Reading a nanobody interface on a restriction endonuclease, one mutant at a time

The target is a restriction endonuclease from an unclassified member of the Eubacteriales, and the chain shown may be only one domain of it. Restriction endonucleases are enzymes that cut DNA.

Target sequence: MDGREFERFCAMLLQKNGFTKVQLTQASGDQGVDILAEKGGVQYAIQCKCYSSDLGNTPVQEVNAGRMIYGRHVGVVMTNRYFTRGAKEAAAQTNVLLWDRDTMKDFMRNI

The binder is a nanobody, a single antibody domain that usually meets its target through three loops, CDR1, CDR2 and CDR3.

Starting nanobody sequence: QVQLQESGGGLVQPGGSLRLSCAASGTIGPSYPTGWYRQAPGKERELVASIFGTDIESYAESVEGRFTISRDNVKNTLYLQMNSLKPEDTAMYYCRDIRTDSWGQGTQVTVSS

Structure prediction before any mutation:
Amino acid sequence: MDGREFERFCAMLLQKNGFTKVQLTQASGDQGVDILAEKGGVQYAIQCKCYSSDLGNTPVQEVNAGRMIYGRHVGVVMTNRYFTRGAKEAAAQTNVLLWDRDTMKDFMRNI
Amino acid sequence: QVQLQESGGGLVQPGGSLRLSCAASGTIGPSYPTGWYRQAPGKERELVASIFGTDIESYAESVEGRFTISRDNVKNTLYLQMNSLKPEDTAMYYCRDIRTDSWGQGTQVTVSS
């Protein structure tokens, strides 16, 4: 599965789960943000990662910087894997949510 | 355009097993979401299981632990392994390619003593 296909899948999942104004950003070099979306008045900047291993803190740092550039309330790292303790600790100190494989499975219930 | 054909349905006793297959023609890539749905008489069609790629699966609560969805990318075929079948599983079962919103014709599963 390539990264662009994963991003499109994530965008579709968000649309099916009550998010609005779902937009894919440019495919290359976009300040660590792949998707912009809104729900319940909250504006999200989302980075999608399709890896073969668990994610560390680097994506958290990237999306937090990117959400500030895009002027969004909350950053998100969304993945088909899980997060390390370091990633969870980094997210807890920022406005970044971690949506792991289990979160994706919950979203998939509504397709 | 994708054409989908379900098979493997039939009559089975409670506690039995069946394996449904969904053969696809046309372009179904391994990254596209697909799923199994069912419709019992007098009820709305409901999602049973879905899969993205070959390794991200989700199940309805009523079938979790008993049913397993899988995908063979070489054969371009989606499977539903149904174990520990109950009379409540009686329904017409459909496969769906979610990206193209394409449906198969369905295969009947009947669980009765």

Residues are numbered sequentially along each chain, so the nanobody numbers do not follow an antibody scheme. Every structure and every verdict on binding below is computed, not measured in a laboratory.

The site to keep in mind is formed by two stretches of the target. Near its start, helical residues Glu5, Phe6, Phe9, Met12, Leu13 and Lys16 offer mostly greasy side chains, with a charge at either end. Near its finish, Arg101, Lys105, Met108 and Arg109 mix positive charge with a methionine. Loop residues Met1, Arg81 and Ile111 complete the patch. A binder here has to deal with both oily surface and positive charge. For the starting nanobody, the model finds no placement on the target that can be trusted.

Each mutant below is compared with the parent sequence, meaning the best design up to that point.

1. The first mutant carries Phe52Lys, in CDR2 of the nanobody. The modelled interaction gets weaker, and the parent sequence stays as it was. The replacement trades a flat aromatic ring for a long, positively charged chain. Neither version has a trustworthy placement, so there are no reliable contacts to compare and the structure cannot explain the drop.

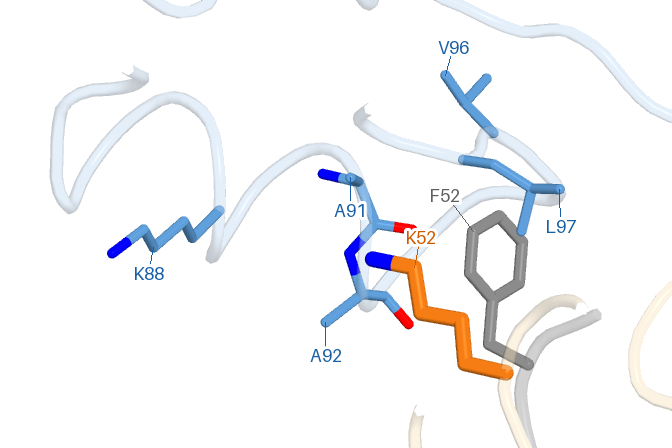
Phe52Lys with target residues Lys88, Ala91, Ala92, Val96 and Leu97, the earlier binder laid onto the mutant's pose; old side chain gray, new one orange, target residues blue. Only one of the repeated predictions is pictured each time, with dashes for its possible hydrogen bonds; the discussion ignores those that don't recur across predictions.

2. Next comes Ile56Leu, also in CDR2. The modelled interaction gets far stronger, and this mutant becomes the parent sequence. A confident placement now appears, with the binder's Leu56 lying against the target's Arg101, Met104, Lys105 and Met108. Leucine suits such a surface because it is greasy enough for the methionines and can also rest on the carbon chains of arginine and lysine. Isoleucine is just as greasy, though, and with no reliable earlier pose, the contacts do not show why it does less well.

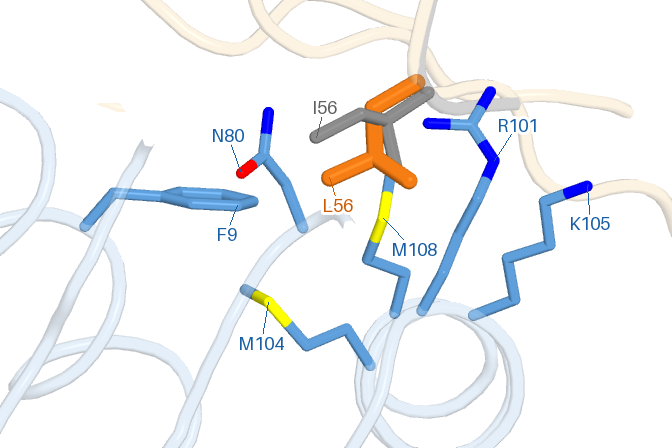
Ile56Leu with target residues Phe9, Asn80, Arg101, Met104, Lys105 and Met108.

3. Ser58Val changes a small polar residue in CDR2 to a greasy one. On this background the modelled interaction gets weaker, so serine is kept. In the parent sequence, the Ser58 side chain hydrogen-bonds to the backbone of the target's Lys105 and touches Lys105 and Met108. Val58 keeps those neighbors and adds Arg109, but it cannot make the hydrogen bond. Around it, the binder's Glu64 loses a salt bridge with Arg109, Tyr59 loses a backbone hydrogen bond to the same residue, and Leu47 moves off it. Ile98 gains contact with Met12. The lost polar links probably outweigh the added greasy contact here.

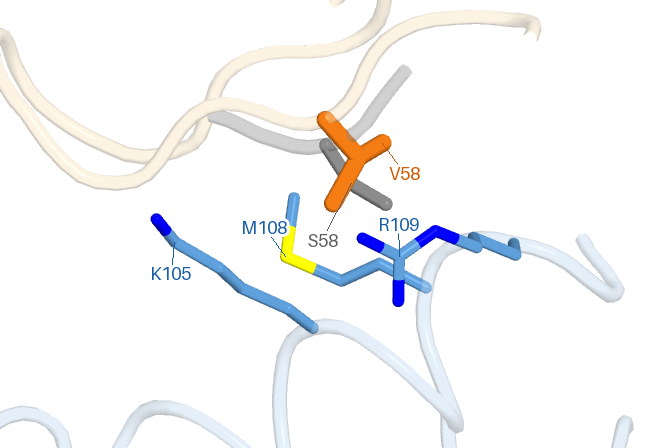
Ser58Val with target residues Lys105, Met108 and Arg109.

4. Thr34Asn, in CDR1, is now paired with Ser58Val. Again the modelled interaction gets weaker, and the parent sequence does not change. Position 34 has no lasting contact with the target as either threonine or asparagine. Val58 still rests on Lys105 and Met108 but lacks serine's hydrogen bond. Elsewhere, Glu64 loses its salt bridge with Arg109 and Pro33 loses its contact with Phe9, while Ile98 reaches Met12. The missing polar links are a likely part of the cost, though the pair cannot be split from this result alone.

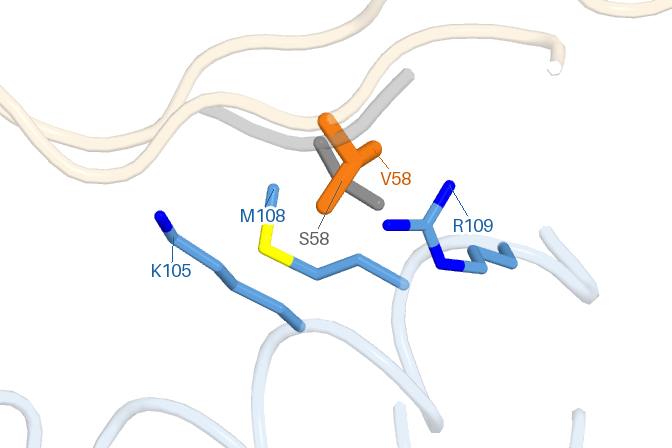
Ser58Val, from the mutant that also carries Thr34Asn, with target residues Lys105, Met108 and Arg109.

5. Two CDR2 replacements arrive together: Phe52Trp and Ser58Leu. The modelled interaction gets far weaker, and neither is carried forward. In the parent sequence, Phe52 sits among the target's Met1, Phe6 and Phe9, while Ser58 holds the backbone of Lys105. With both residues enlarged, the confident placement disappears. Added bulk at one or both positions may be hard to fit, but this mutant cannot say which replacement matters more.

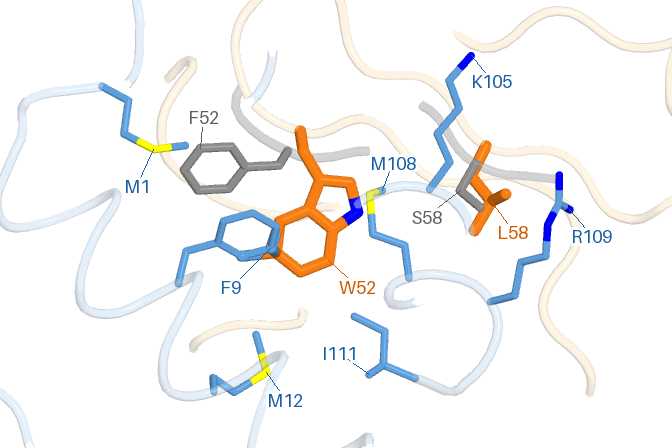
Phe52Trp and Ser58Leu with target residues Met1, Phe9, Met12, Lys105, Met108, Arg109 and Ile111.

6. Ile98Phe puts an aromatic ring in CDR3. The modelled interaction is essentially unchanged, and the parent sequence stays. Both Ile98 and Phe98 rest against the target's Ile111. One greasy side chain takes over from another, which plausibly explains why so little shifts.

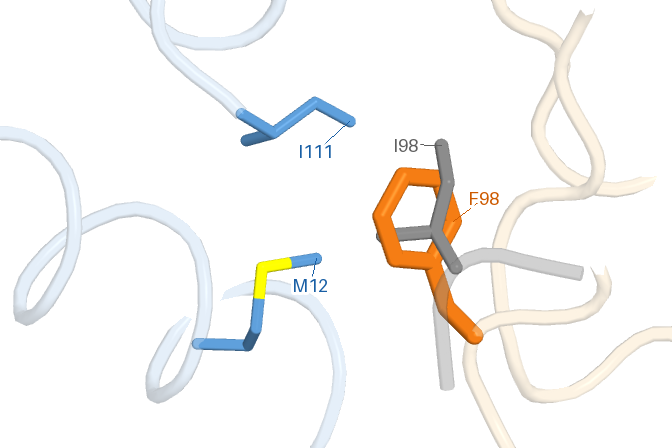
Ile98Phe with target residues Met12 and Ile111.

7. This mutant combines Pro33Leu in CDR1 with Arg99Thr in CDR3. The modelled interaction gets stronger, and both replacements enter the parent sequence. Pro33 touches Phe9 of the target; Leu33 touches Phe9 and also Ile111, a greasy side chain meeting greasy neighbors. Position 99 makes no lasting contact before or after. Other binder residues gain as well: Tyr32 meets Glu5, Leu56 reaches Phe9, and Asp55 forms a salt bridge with Arg101. Leucine's wider contact probably helps, but the two replacements are never tested apart, so the credit stays shared.

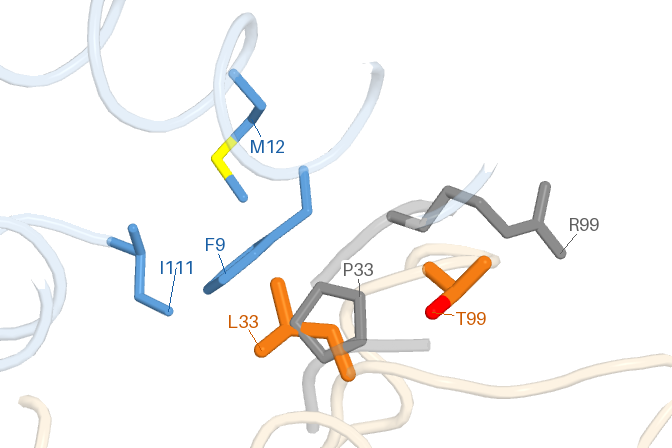
Pro33Leu and Arg99Thr with target residues Phe9, Met12 and Ile111.

8. Ile98Val trims the CDR3 side chain slightly. The modelled interaction stays level, and isoleucine remains in the parent sequence. Ile98 rests on Ile111, whereas the shorter Val98 makes only light contact with Met12 and Ile111. Tyr32 gains contact with Met1 of the target. Since valine is still greasy, the site appears to tolerate the small loss of size.

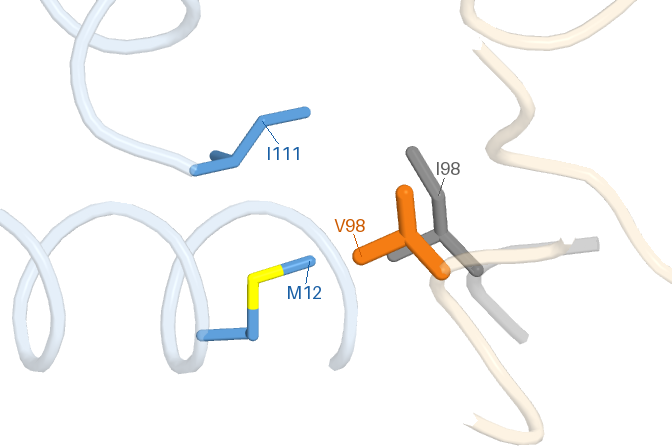
Ile98Val with target residues Met12 and Ile111.

9. Ser58Val returns, now joined by Ile98Val. The modelled interaction gets far weaker, and the parent sequence is kept. Val58 touches Lys105, Met108 and Arg109 without serine's hydrogen bond, and Val98 turns from Ile111 to Met12. The binder also loses the contact between Leu56 and Phe9 and the salt bridge between Glu64 and Arg109. Ile98Val alone makes no real difference on this same parent, so suspicion falls on position 58 or on the combination.

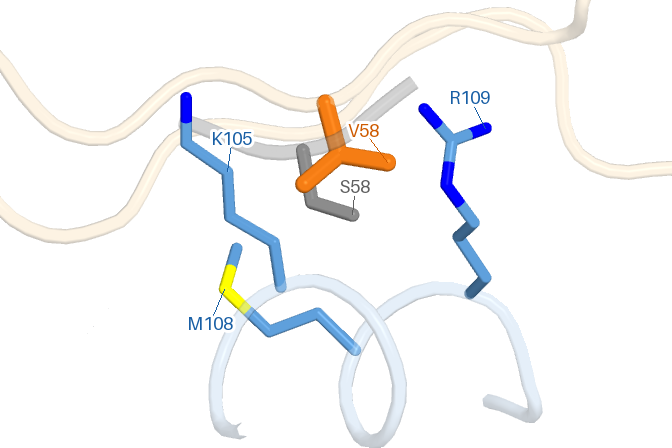
Ser58Val, from the mutant that also carries Ile98Val, with target residues Lys105, Met108 and Arg109.

10. Ser50Asn and Phe52Pro, both in CDR2, are made together. The modelled interaction gets weaker, and the parent sequence holds. Ser50 lightly touches Met108 and Ile111, while Asn50 has no lasting contact. Phe52 leaves its greasy pocket of Met1, Phe6 and Phe9; Pro52 instead lies against the target's His73, because the whole binder settles in a different pose. Losing the aromatic ring may contribute, but the shared change and the new pose prevent a firm assignment.

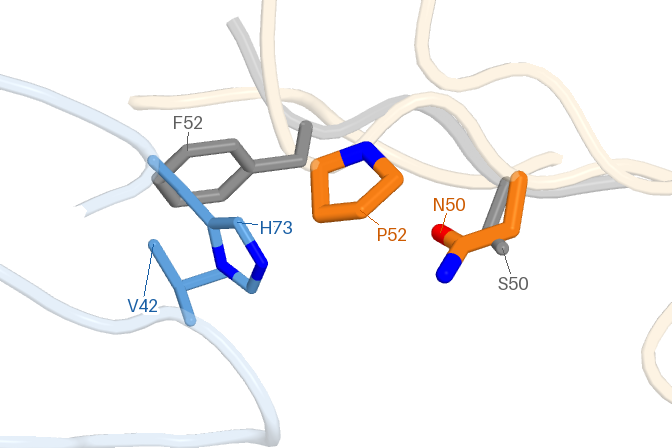
Phe52Pro and Ser50Asn with target residues Val42 and His73, the earlier binder laid onto the mutant's pose.

11. Ser58Val is now tried alone on the current parent sequence. The modelled interaction gets far weaker, so serine stays. This is the clean test that the earlier pairing lacked. Valine gains contact with Arg109 but gives up the hydrogen bond to the backbone of Lys105. Salt bridges from Asp55 to Arg101 and from Glu64 to Arg109 vanish too, as does Leu47's contact with Arg109. On this background, the loss of polar and charged links is the likeliest reason for the fall.

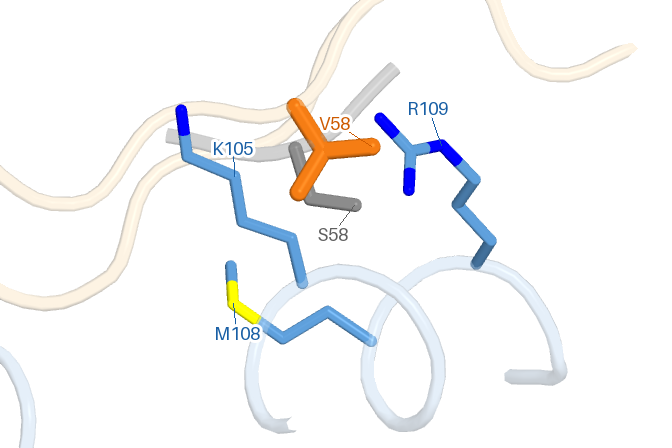
Ser58Val with target residues Lys105, Met108 and Arg109.

12. Ser31Gly, in CDR1, accompanies Ser58Val. Once more the modelled interaction gets far weaker, and nothing is carried forward. Residue 31 has no lasting contact as serine or as glycine. Val58 again swaps the hydrogen bond for contact with Arg109, and Glu64 again loses its salt bridge there. Because Ser58Val alone gives a similarly large drop, it probably accounts for much of this one.

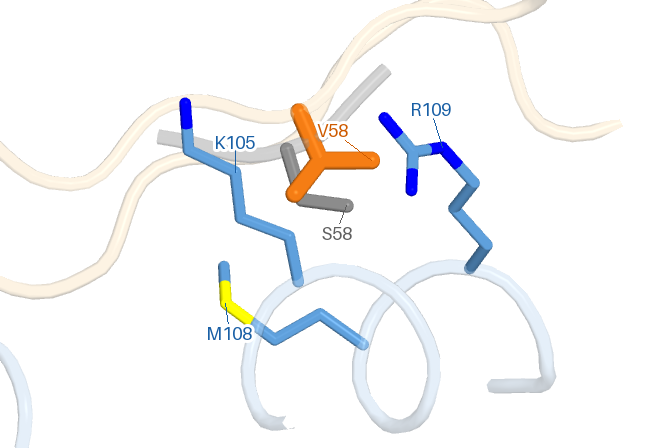
Ser58Val, from the mutant that also carries Ser31Gly, with target residues Lys105, Met108 and Arg109.

13. Leu56Ser tests the CDR2 leucine directly. The modelled interaction gets far weaker, and leucine is retained. In the parent sequence, Leu56 spans the target's Phe9, Arg101, Lys105 and Met108, linking both halves of the site. With serine there, the confident placement is lost. A short polar side chain likely cannot replace that broad greasy contact.

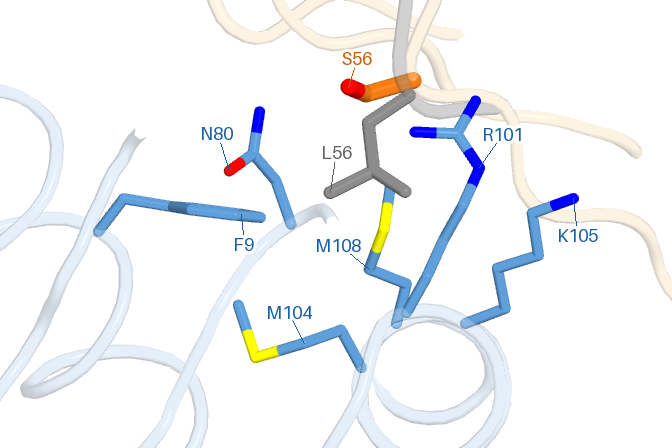
Leu56Ser with target residues Phe9, Asn80, Arg101, Met104, Lys105 and Met108, the mutant laid onto the earlier design's pose.

14. Asp55Gly removes a negative charge from CDR2. The modelled interaction gets far weaker, and aspartate stays. Asp55 uses its side chain for a salt bridge with the target's Arg101 and its backbone for a hydrogen bond to the same residue. Gly55 keeps the backbone bond but has no side chain to offer the arginine. The lost charge pairing is the probable cause.

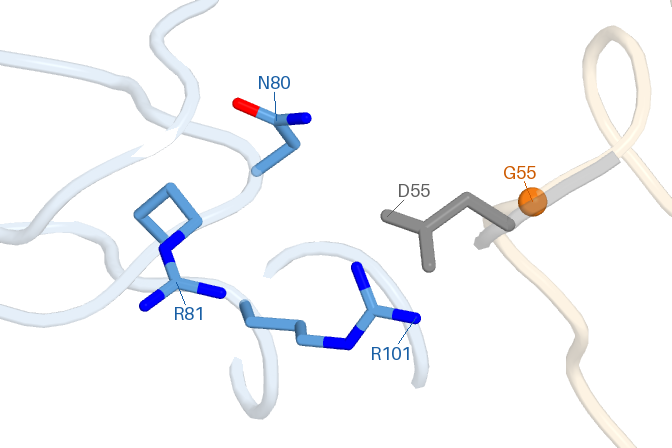
Asp55Gly with target residues Asn80, Arg81 and Arg101.

15. Three replacements come together: Tyr32His in CDR1, with Glu57Ile and Ser58Val in CDR2. The modelled interaction gets stronger, and all three enter the parent sequence. His32 gives up Tyr32's contact with Glu5, but neighboring Ser31 takes up that residue. Ile57 touches Lys105 only lightly, where Glu57 also brushed Arg101 and Met108. Val58 lies on Lys105, Met108 and Arg109, again without the hydrogen bond. Tyr37 gains Ile111, while Leu33 loses it; Leu47 and the backbone of Tyr59 let go of Arg109, and Arg96 ends up near the like-charged Lys16. Since Ser58Val alone weakens the previous parent, the other two replacements, or the combination, presumably compensate. The contacts do not show how.

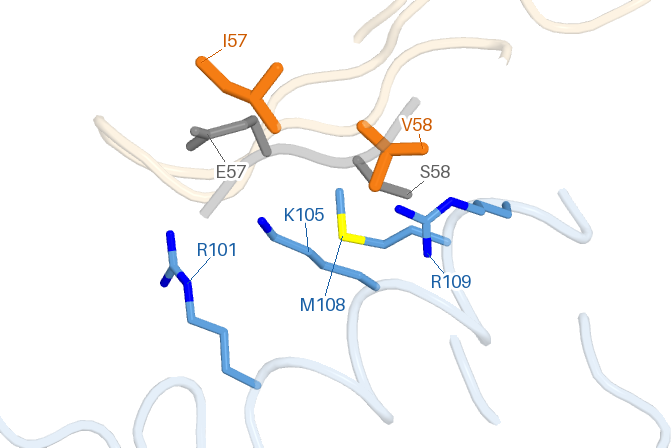
Ser58Val and Glu57Ile, from the mutant that also carries Tyr32His, with target residues Arg101, Lys105, Met108 and Arg109.

16. Ser31Gly, Thr54Pro and Ile98Val are combined next. The modelled interaction hardly moves, and the parent sequence is unchanged. Gly31 keeps only a light touch on Glu5, and position 54 has no lasting contact either way. Val98 retains Lys16 and Ile111 and adds Met12, while Leu47 regains Arg109. The small losses and gains may roughly cancel.

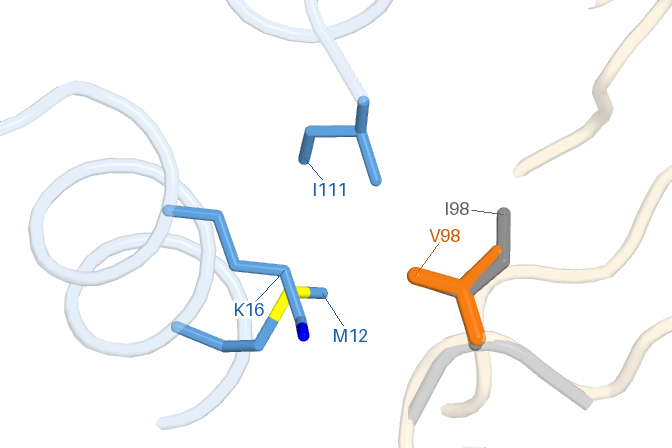
Ile98Val, from the mutant that also carries Ser31Gly and Thr54Pro, with target residues Met12, Lys16 and Ile111.

17. Ile28Thr, in CDR1, is paired with Ile98Val. The modelled interaction gets far weaker, and the parent sequence stays. Val98 now only grazes Ile111, and Ser31 loses Glu5, although His32 gains a hydrogen bond to that residue. Position 28 has no lasting contact in either form. Ile98Val is harmless in its other trial without a change at position 58, and in the preceding mixture, so Ile28Thr is the likelier culprit. The contacts offer no direct reason.

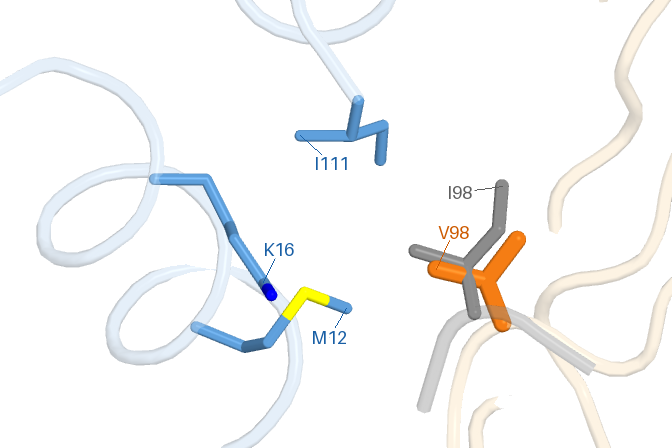
Ile98Val, from the mutant that also carries Ile28Thr, with target residues Met12, Lys16 and Ile111.

18. Pro30Ser, Ser31Gly and Ile98Val form another mixed mutant. The modelled interaction stays about the same, and none of the three is carried forward. Ser30 gains a hydrogen bond to Glu5, while Gly31 touches that residue less than Ser31 does. Val98 meets Met12, Lys16 and Ile111. The new polar link may simply offset the weaker contact beside it.

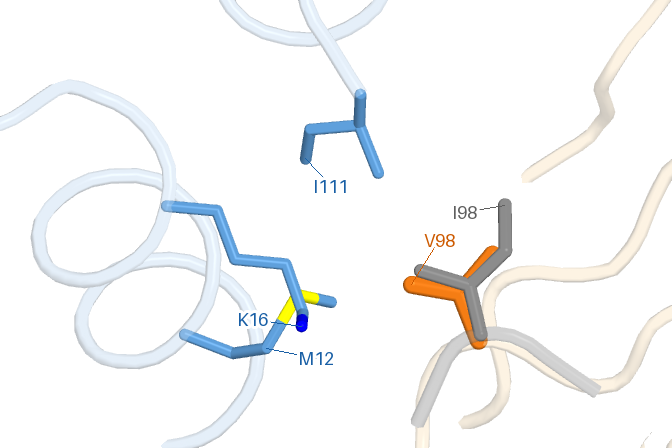
Ile98Val, from the mutant that also carries Pro30Ser and Ser31Gly, with target residues Met12, Lys16 and Ile111.

The best design overall is therefore the mutant that brought in His32, Ile57 and Val58, on top of Leu56, Leu33 and Thr99. Its modelled interaction is far stronger than that of the starting nanobody, and its predicted placement is confident.

Final nanobody sequence: QVQLQESGGGLVQPGGSLRLSCAASGTIGPSHLTGWYRQAPGKERELVASIFGTDLIVYAESVEGRFTISRDNVKNTLYLQMNSLKPEDTAMYYCRDITTDSWGQGTQVTVSS

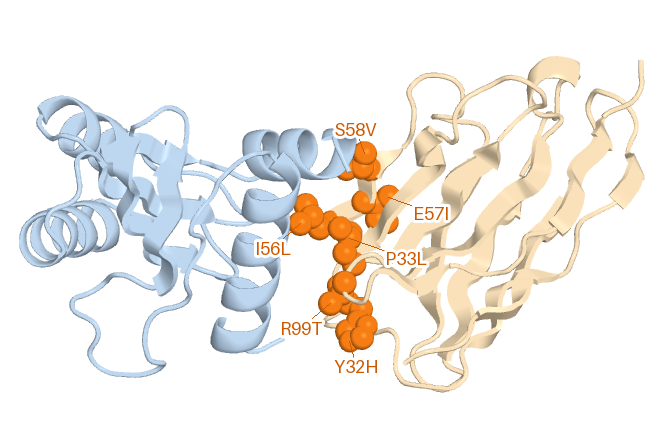
The whole final complex, with the target in pale blue, the binder in pale orange, and the side chains that differ from the start as orange spheres.

What does this target want from a binder? The predictions favor a greasy CDR2 anchored by leucine at position 56, which bridges Phe9 and the Arg101, Lys105 and Met108 surface. Isoleucine does far less well in the starting sequence, and serine loses the pose. Phenylalanine at 52 suits the pocket around Met1 and Phe9. Lysine, tryptophan and proline all accompany weaker predictions there, though only lysine is tested alone, and without a reliable pose.

Position 55 calls for aspartate near Arg101: removing its side chain is costly, even though the final model shows only its backbone hydrogen bond clearly. Position 58 depends on its surroundings. Serine is favored in the earlier parents, while valine works in the final one alongside His32 and Ile57. Leucine at 58 is seen only in a failed pairing with Trp52.

In CDR1, leucine at 33 fits the greasy surface of Phe9 and Met12, although its benefit arrives together with Arg99Thr. Isoleucine at 28 is probably worth keeping, despite having no visible contact. In CDR3, position 98 needs something greasy near Ile111, and isoleucine, valine and phenylalanine all look acceptable.

The things to avoid are a small polar residue at 56, the loss of aspartate at 55, and changes at 52 that give up its aromatic contact. Extra positive charge facing Lys16, Arg101, Lys105 or Arg109 is also a reasonable worry on general chemical grounds. Arg96 already sits close to Lys16, but no mutant here tests its removal.